# A minibinder against a bacterial DUF4258 protein

We began with a helical minibinder of 63 residues, modelled against a bacterial DUF4258 domain-containing protein.

Target: MKRQRWPEWWDWELELSPHLFKRMVDRGFSELDLRMMLEHSRGYRPDIVEGQWVIVTSHRRRTWEVIVEPDFDAERLVVITAYPCWES

Starting binder: SPLTKEEAERVLEILEKYGANEEGAEEVVEELKKEGFSDEVIERVRKEIDYMPERLRKFLEKQ

Structure prediction before any mutation:
């Protein structure tokens, strides 16, 4: 299977935003869950806010999206939020 | 596609008008639909309503 092609920032160290910690509580996922979601992600696309990206992944048999913002000055990947996608 | 400056300003205005919280969420969503914003914008605002003003203000400061 071909390796998913990821941008330069994909391997940068994570910075977990204060807002993300709120979502961990609200949506019941741990930092370990987050790291697994990012490690096993299936793809990515630009977010509605320029410079931010949507990472498409799975967690607990649901599709989840993780919003990240690369900080090129710090060489860190800021994790802004994560949420499960609605089931249709 | 990302929001334009003008679109981001309008979304922020709507959030400030009705409240960027669960109490205002229904009216925010309805106004965004009425103005023709995409489903992705509406869903993102709905899921992240409490944080969206901060995200948008930061974006607008960079413009």
């Amino acid at each position: 299977m071909k390796r998913q092609r990821w941008p330069e920032w994909w391997d940068w160290e994570l910075e977990l935003s204060p807002h993300l910690f709120k979502r961990m509580v609200d949506r019941g996922f741990s930092e370990l869950d987050l790291r697994m979601m990012l490690e096993h992600s299936r793809g990515y696309r630009p977010d509605i806010v320029e410079g931010q990206w949507v990472i498409v992944t799975s967690h607990r048999r649901r599709t989840w999206e993780v919003i990240v913002e690369p900080d090129f000055d710090a060489e860190r990947l800021v994790v802004i939020t994560a949420y499960p996608c609605w089931e249709s | 596609s990302p929001l334009t400056k003008e679109e981001a300003e309008r979304v922020l205005e709507i959030l400030e008008k009705y409240g960027a919280n669960e109490e205002g969420a229904e009216e925010v969503v309805e106004e965004l639909k009425k103005e023709g914003f995409s489903d992705e914008v509406i869903e993102r605002v709905r899921k992240e309503i409490d944080y969206m003003p901060e995200r948008l203000r930061k974006f607008l400061e960079k413009q």

The binder's N-terminal loop and third helix met the target's Ile48, while its fourth helix lay beside the target's Val49 and Glu50. The end of the third helix reached the target's Arg23 and Arg27.

Every structure and change in binding described here was computed, and none was measured. Each design was made from the best so far, the template, and compared with it.

## The N-terminal loop and third helix

The first design changed Leu3 to Phe and Glu43 to Gln. Leu3 had rested against the target's Ile48 and shared a backbone hydrogen bond with it; Glu43 had no steady partner. Predicted affinity decreased sharply, and the binder could not be placed reliably. Either mutation, or their combination, could have been responsible.

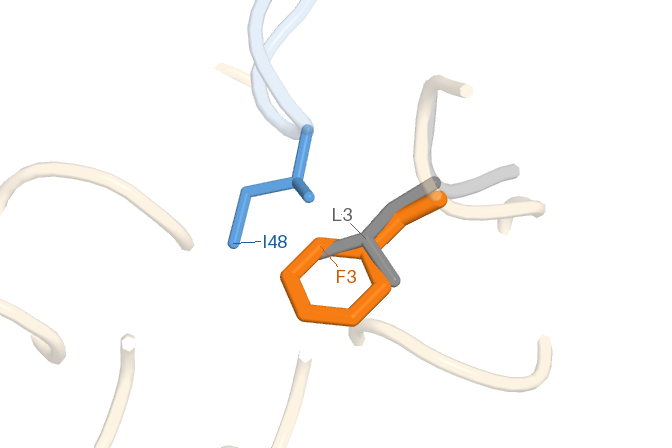
Leu3 to Phe beside the target's Ile48, with the old side chain gray, the new one orange and the target blue. The close-ups each come from a single predicted structure, whose polar contacts are dashed; some don't hold up in repeat predictions, and the text doesn't count them.

Next we changed Lys47 to Arg and Glu48 to Arg. Lys47 had touched the target's Arg27, Tyr83 and Pro84. Glu48 had formed salt bridges with the target's Arg23 and Arg27 and hydrogen bonds with its His19 and Thr81. The result was a large decrease in predicted affinity, with no dependable pose. A positive charge facing those arginines was the likely problem, though neither mutation was tested alone.

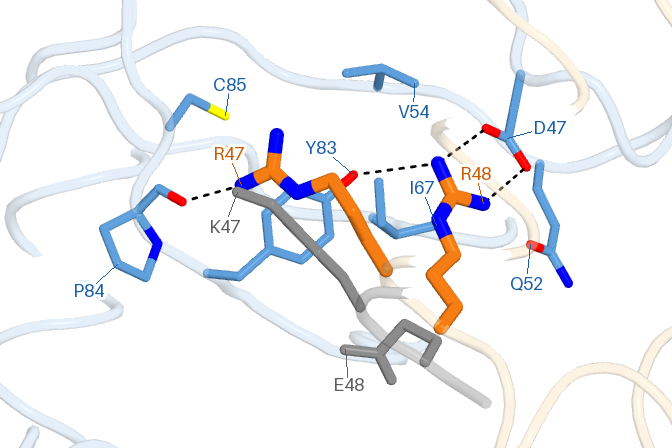
Lys47 to Arg and Glu48 to Arg, shown with the target's Asp47, Tyr83 and Pro84.

## The fourth helix and its neighbours

Arg55 to Glu replaced a salt bridge partner of the target's Asp47 that also hydrogen-bonded to its Gln52. Predicted affinity fell steeply, leaving the placement uncertain. In this template, the reversal probably exchanged a useful attraction for repulsion.

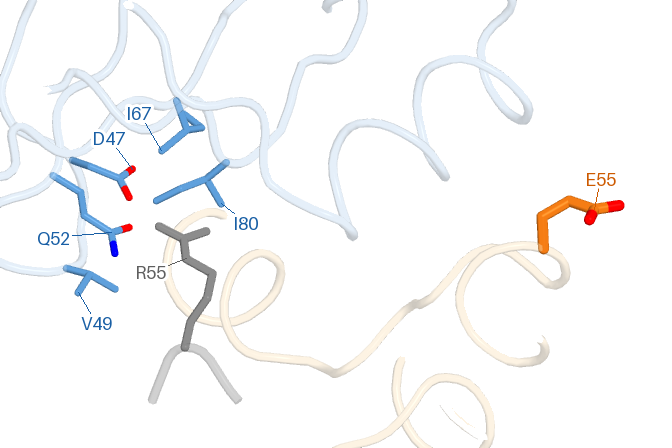
Arg55 to Glu, overlaid on the template's pose near the target's Asp47 and Gln52.

We then changed Val41 to Phe and Lys47 to Gly. Val41 had leaned on the target's Ile48, and Lys47 on its Tyr83. Predicted affinity decreased greatly, and no clear pose emerged. A ring may have crowded Ile48, or glycine may have loosened the helix and sacrificed packing.

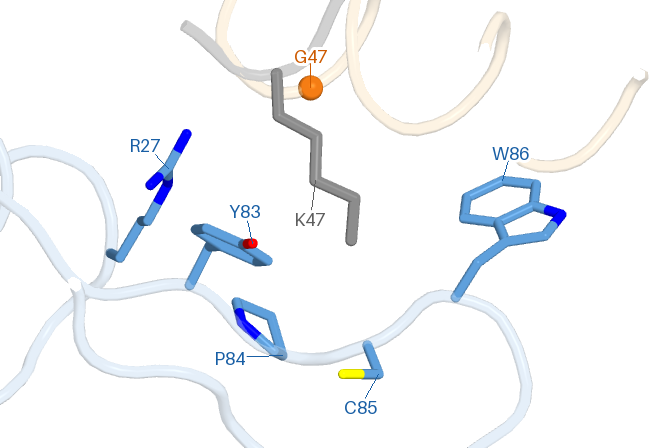
Lys47 to Gly near the target's Arg27, Tyr83 and Pro84.

Phe59 to His altered a ring lying against the target's Val49 and Glu50. Predicted affinity was essentially unchanged, so the template stayed. Histidine kept both partners, suggesting that a smaller, more polar ring could do the same job.

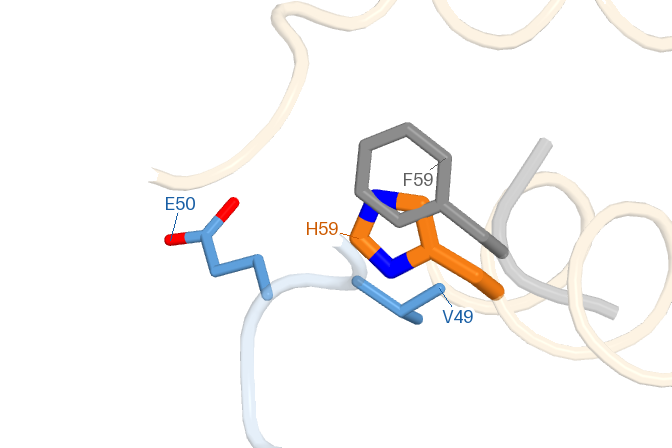
Phe59 to His beside the target's Val49 and Glu50.

## Loops and the second helix

In the loop before the fourth helix, Tyr51 to Ser shortened a residue that covered the target's His19 and Ile80. Predicted affinity dropped heavily, and the model settled on no trustworthy arrangement. Serine was presumably too small to cover that surface.

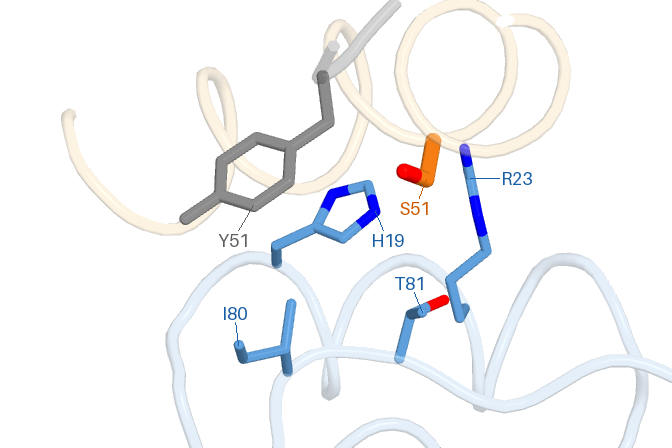
Tyr51 to Ser, overlaid on the template's pose near the target's His19 and Ile80.

Gly24 to Asn, in the second helix, changed a residue with no lasting target contact. Predicted affinity held about level, and we kept the template. Asparagine found no partner either, which probably explained the indifference.

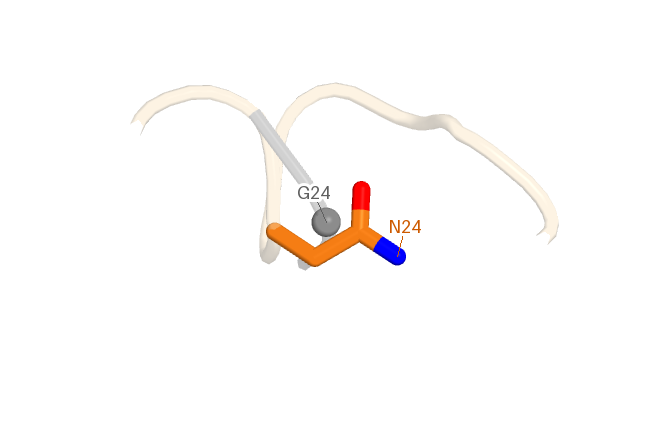
Gly24 to Asn, with no target residue close enough to be drawn.

Another design paired Pro2 to Phe with Asp50 to Trp. Pro2 had touched the target's Glu50, while the binder's Asp50 had formed salt bridges with the target's Lys22 and Arg23. A large decrease in predicted affinity followed, without a credible pose. Lost charge pairing was a plausible cause, as was the bulk of either ring.

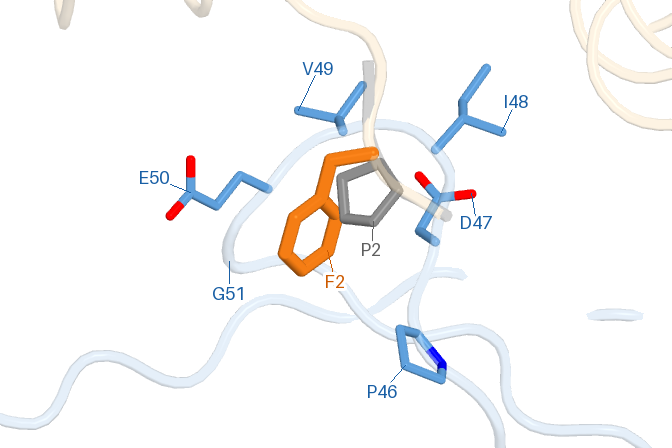
Pro2 to Phe beside the target's loop from Pro46 to Gly51.

## Around the target's Ile48 and Val49

We changed Glu40 to Ala and Met52 to Ile. Glu40 had formed a salt bridge with the target's Arg45 and touched its Ile48, which Met52 only grazed. Predicted affinity increased, and this design became the template.

The new side chains made only faint contact, but others shifted. The binder's Ser1 gained a backbone hydrogen bond to the target's Pro46, and Glu43 reached the target's Cys85 and Trp86. The binder's Arg44 was no longer close to the like-charged target Arg45, though it lost its bonds to the target's Glu65 and Tyr83. The benefit may have come from this resettling, and neither mutation could be credited alone.

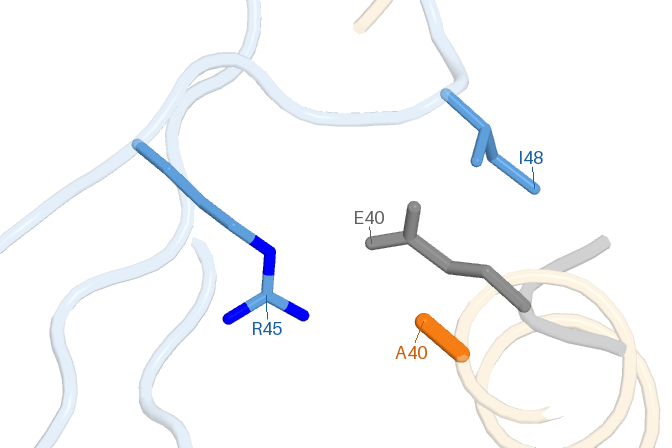
Glu40 to Ala near the target's Arg45 and Ile48.

Next came Arg55 to Ser. In this template, Arg55 lay against the target's Val49 and paired with its Glu69. Predicted affinity decreased markedly, and the pose became unreliable. Serine probably lacked the reach to replace either interaction.

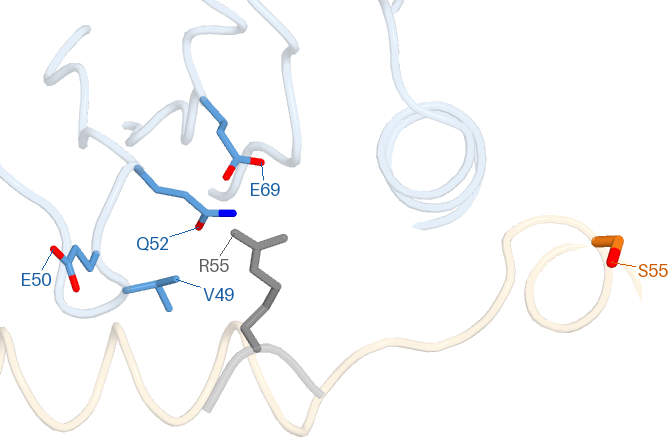
Arg55 to Ser, overlaid on the template's pose near the target's Val49 and Glu69.

Leu3 to Trp enlarged the loop residue that packed and backbone-bonded with the target's Ile48. Predicted affinity was far lower, with no convincing placement. The double ring may have been too large for this spot.

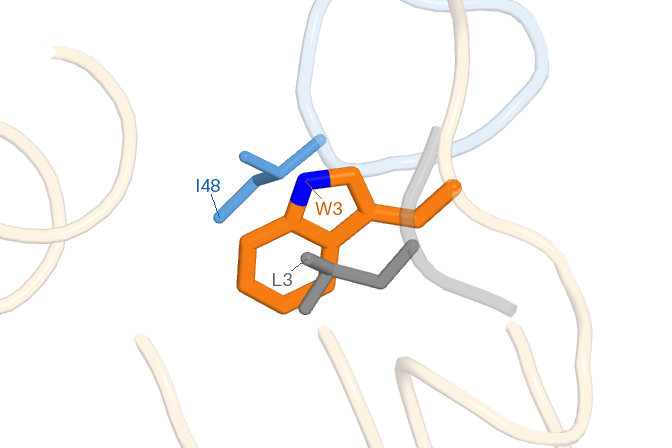
Leu3 to Trp beside the target's Ile48.

We returned to Phe59 to His, where the phenylalanine now touched only the target's Glu50. Predicted affinity increased, and the mutation was carried forward. Histidine kept that contact, while the binder's Arg55 left the target's Val49 and took over from Arg44 in hydrogen-bonding to the target's Gln52. A polar ring may have suited the acidic neighbour, but the earlier neutral result showed that the benefit depended on the template.

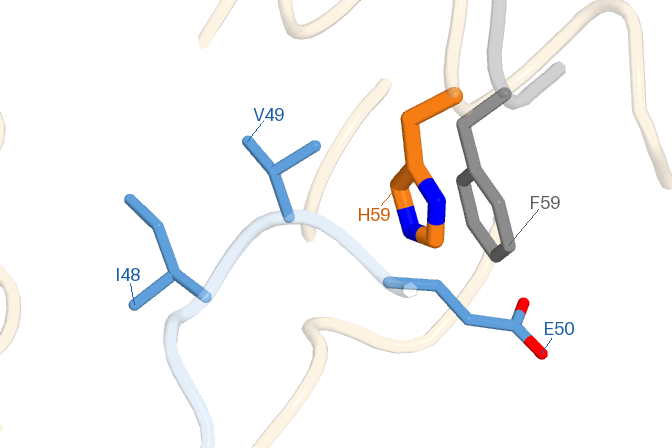
Phe59 to His near the target's Ile48, Val49 and Glu50.

## The third helix and the loop beside it

We combined Arg44 to Ala with Glu48 to Pro. Arg44 had paired with the target's Asp47 and lain against its Ile48, Ile67 and Tyr83; Glu48 still bridged the target's Arg23 and Arg27. Predicted affinity decreased drastically, and no pose could be trusted. Both mutations removed charge partners, and proline may also have distorted the helix.

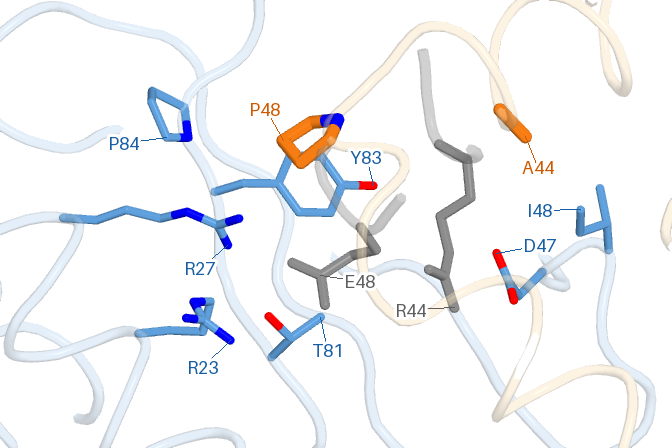
Arg44 to Ala and Glu48 to Pro, with the target's Arg23, Arg27, Asp47 and Tyr83.

Val41 to Thr put a hydroxyl into a side chain touching the target's Ile48. There was no appreciable change in predicted affinity, and valine stayed. Threonine preserved the contact, probably through its similar shape, while the hydrogen bond to the target's Gln52 passed from Arg55 back to Arg44.

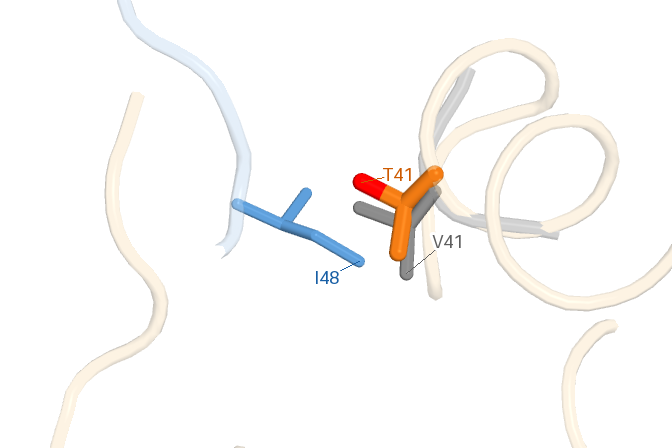
Val41 to Thr beside the target's Ile48.

We then tried Leu3 to Phe alone, with the leucine still against the target's Ile48. Predicted affinity rose, giving a new template. Phenylalanine kept both the packing and the backbone hydrogen bond, and a single ring may have fitted better than leucine or tryptophan. Its earlier poor showing could have reflected the accompanying Glu43 mutation or the older template.

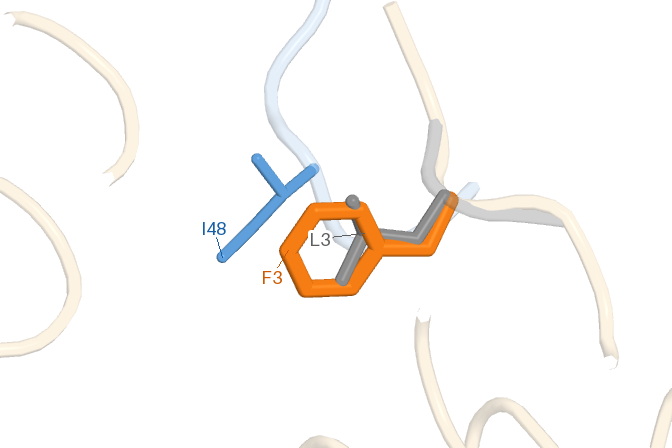
Leu3 to Phe against the target's Ile48.

The next design changed Phe3 to Tyr and Arg55 to Glu. Phe3 had held the target's Ile48, and Arg55 had formed a salt bridge with the target's Glu69. Predicted affinity increased, and both mutations entered the template.

Tyr3 lay against the target's Asp47 and Ile48, although the backbone hydrogen bonds from positions 1 and 3 disappeared. Glu55 touched the target's Val49 and hydrogen-bonded to its Gln52, despite the like charge of Glu69 nearby. The binder's Pro2 moved to the target's Pro46, and Ile52 settled against its Val49. Added packing may have outweighed the losses, but the contacts did not fully explain why Glu55 was now tolerated.

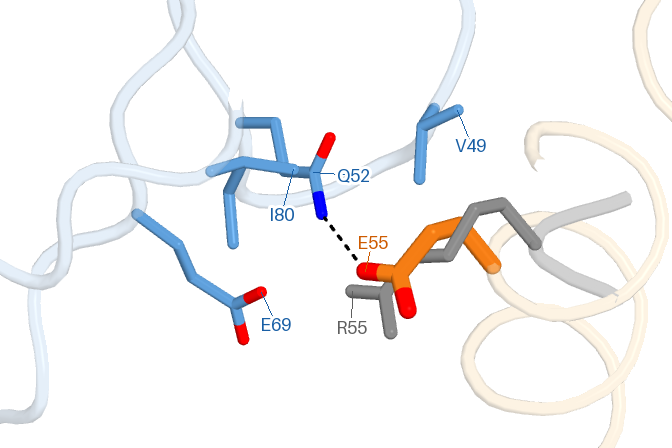
Arg55 to Glu among the target's Val49, Gln52 and Glu69.

## Beside the target's Trp86

We changed Glu43 to Leu and Arg46 to Phe. Both had rested against the target's Trp86, and Glu43 had also touched its Cys85 and hydrogen-bonded to the Trp86 backbone. Predicted affinity decreased substantially, leaving the pose unresolved. Leucine could not supply that side-chain bond, which may have mattered, though the phenylalanine could also have been responsible.

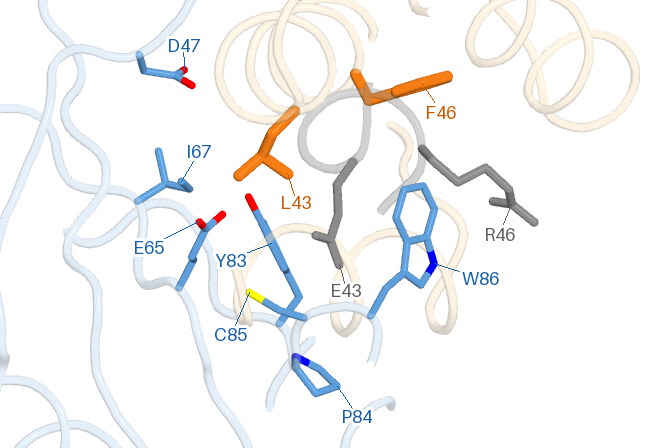
Glu43 to Leu and Arg46 to Phe, overlaid on the template's pose near the target's Cys85 and Trp86.

We also paired Glu43 to Arg with Lys47 to His. Glu43 had bonded to the target's Trp86 backbone, while Lys47 had stretched along its Tyr83 and Trp86 and bonded to its Arg27 and Pro84. Predicted affinity fell a long way, again without a reliable placement. Reversing one charge and shortening the other side chain probably disturbed this patch, though their effects could not be separated.

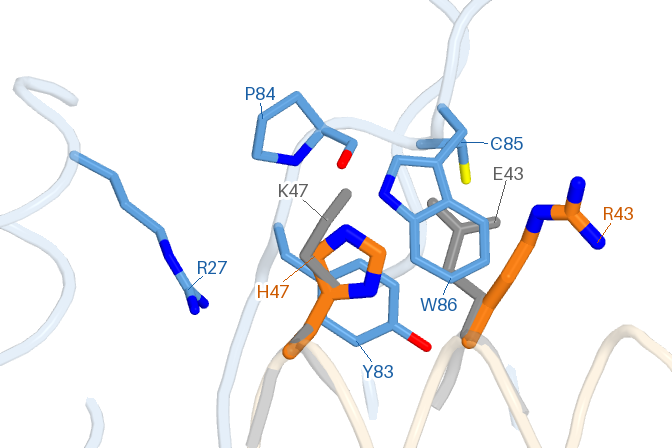
Glu43 to Arg and Lys47 to His, overlaid on the template's pose near the target's Tyr83, Pro84 and Trp86.

## The whole interface

The best design carried Leu3 to Tyr, Glu40 to Ala, Met52 to Ile, Arg55 to Glu and Phe59 to His. Its predicted affinity was far above the start's, and its interface was modelled with confidence.

Final binder: SPYTKEEAERVLEILEKYGANEEGAEEVVEELKKEGFSDAVIERVRKEIDYIPEELRKHLEKQ

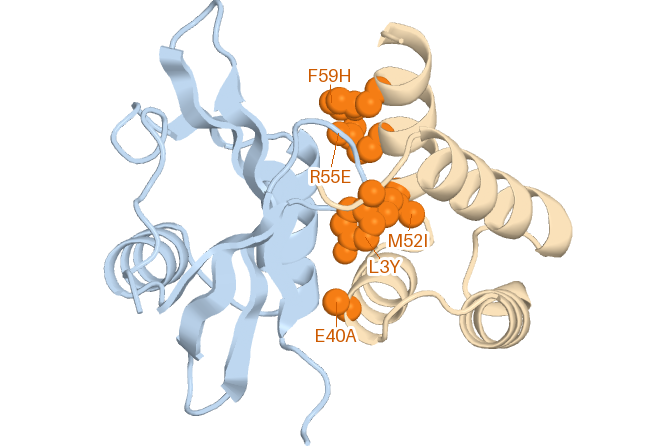
The final complex, with the target pale blue, the binder pale orange and side chains that differ from the start as orange spheres.

The predictions favored covering the target's Ile48 with a single aromatic ring at binder position 3 and a compact side chain at 41. They favored Ile52 and Leu56 against the target's Val49, with His59 bonding to its Glu69, and a small Ala40 in the company of Ile52. Position 55 took a longer polar residue whose preferred charge depended on the surrounding sequence.

Elsewhere, the favored designs kept acidic Glu48 and Asp50 facing the target's arginines, Arg44 at its Asp47, and Tyr51 over its His19. Glu43, Arg46 and Lys47 lined the target's Tyr83 to Trp86 stretch. Apart from Tyr51, these residues were changed only in pairs, so their individual importance remained uncertain. The predictions argued against tryptophan at 3, serine at 51 or 55, and designs that stripped out these charged partners.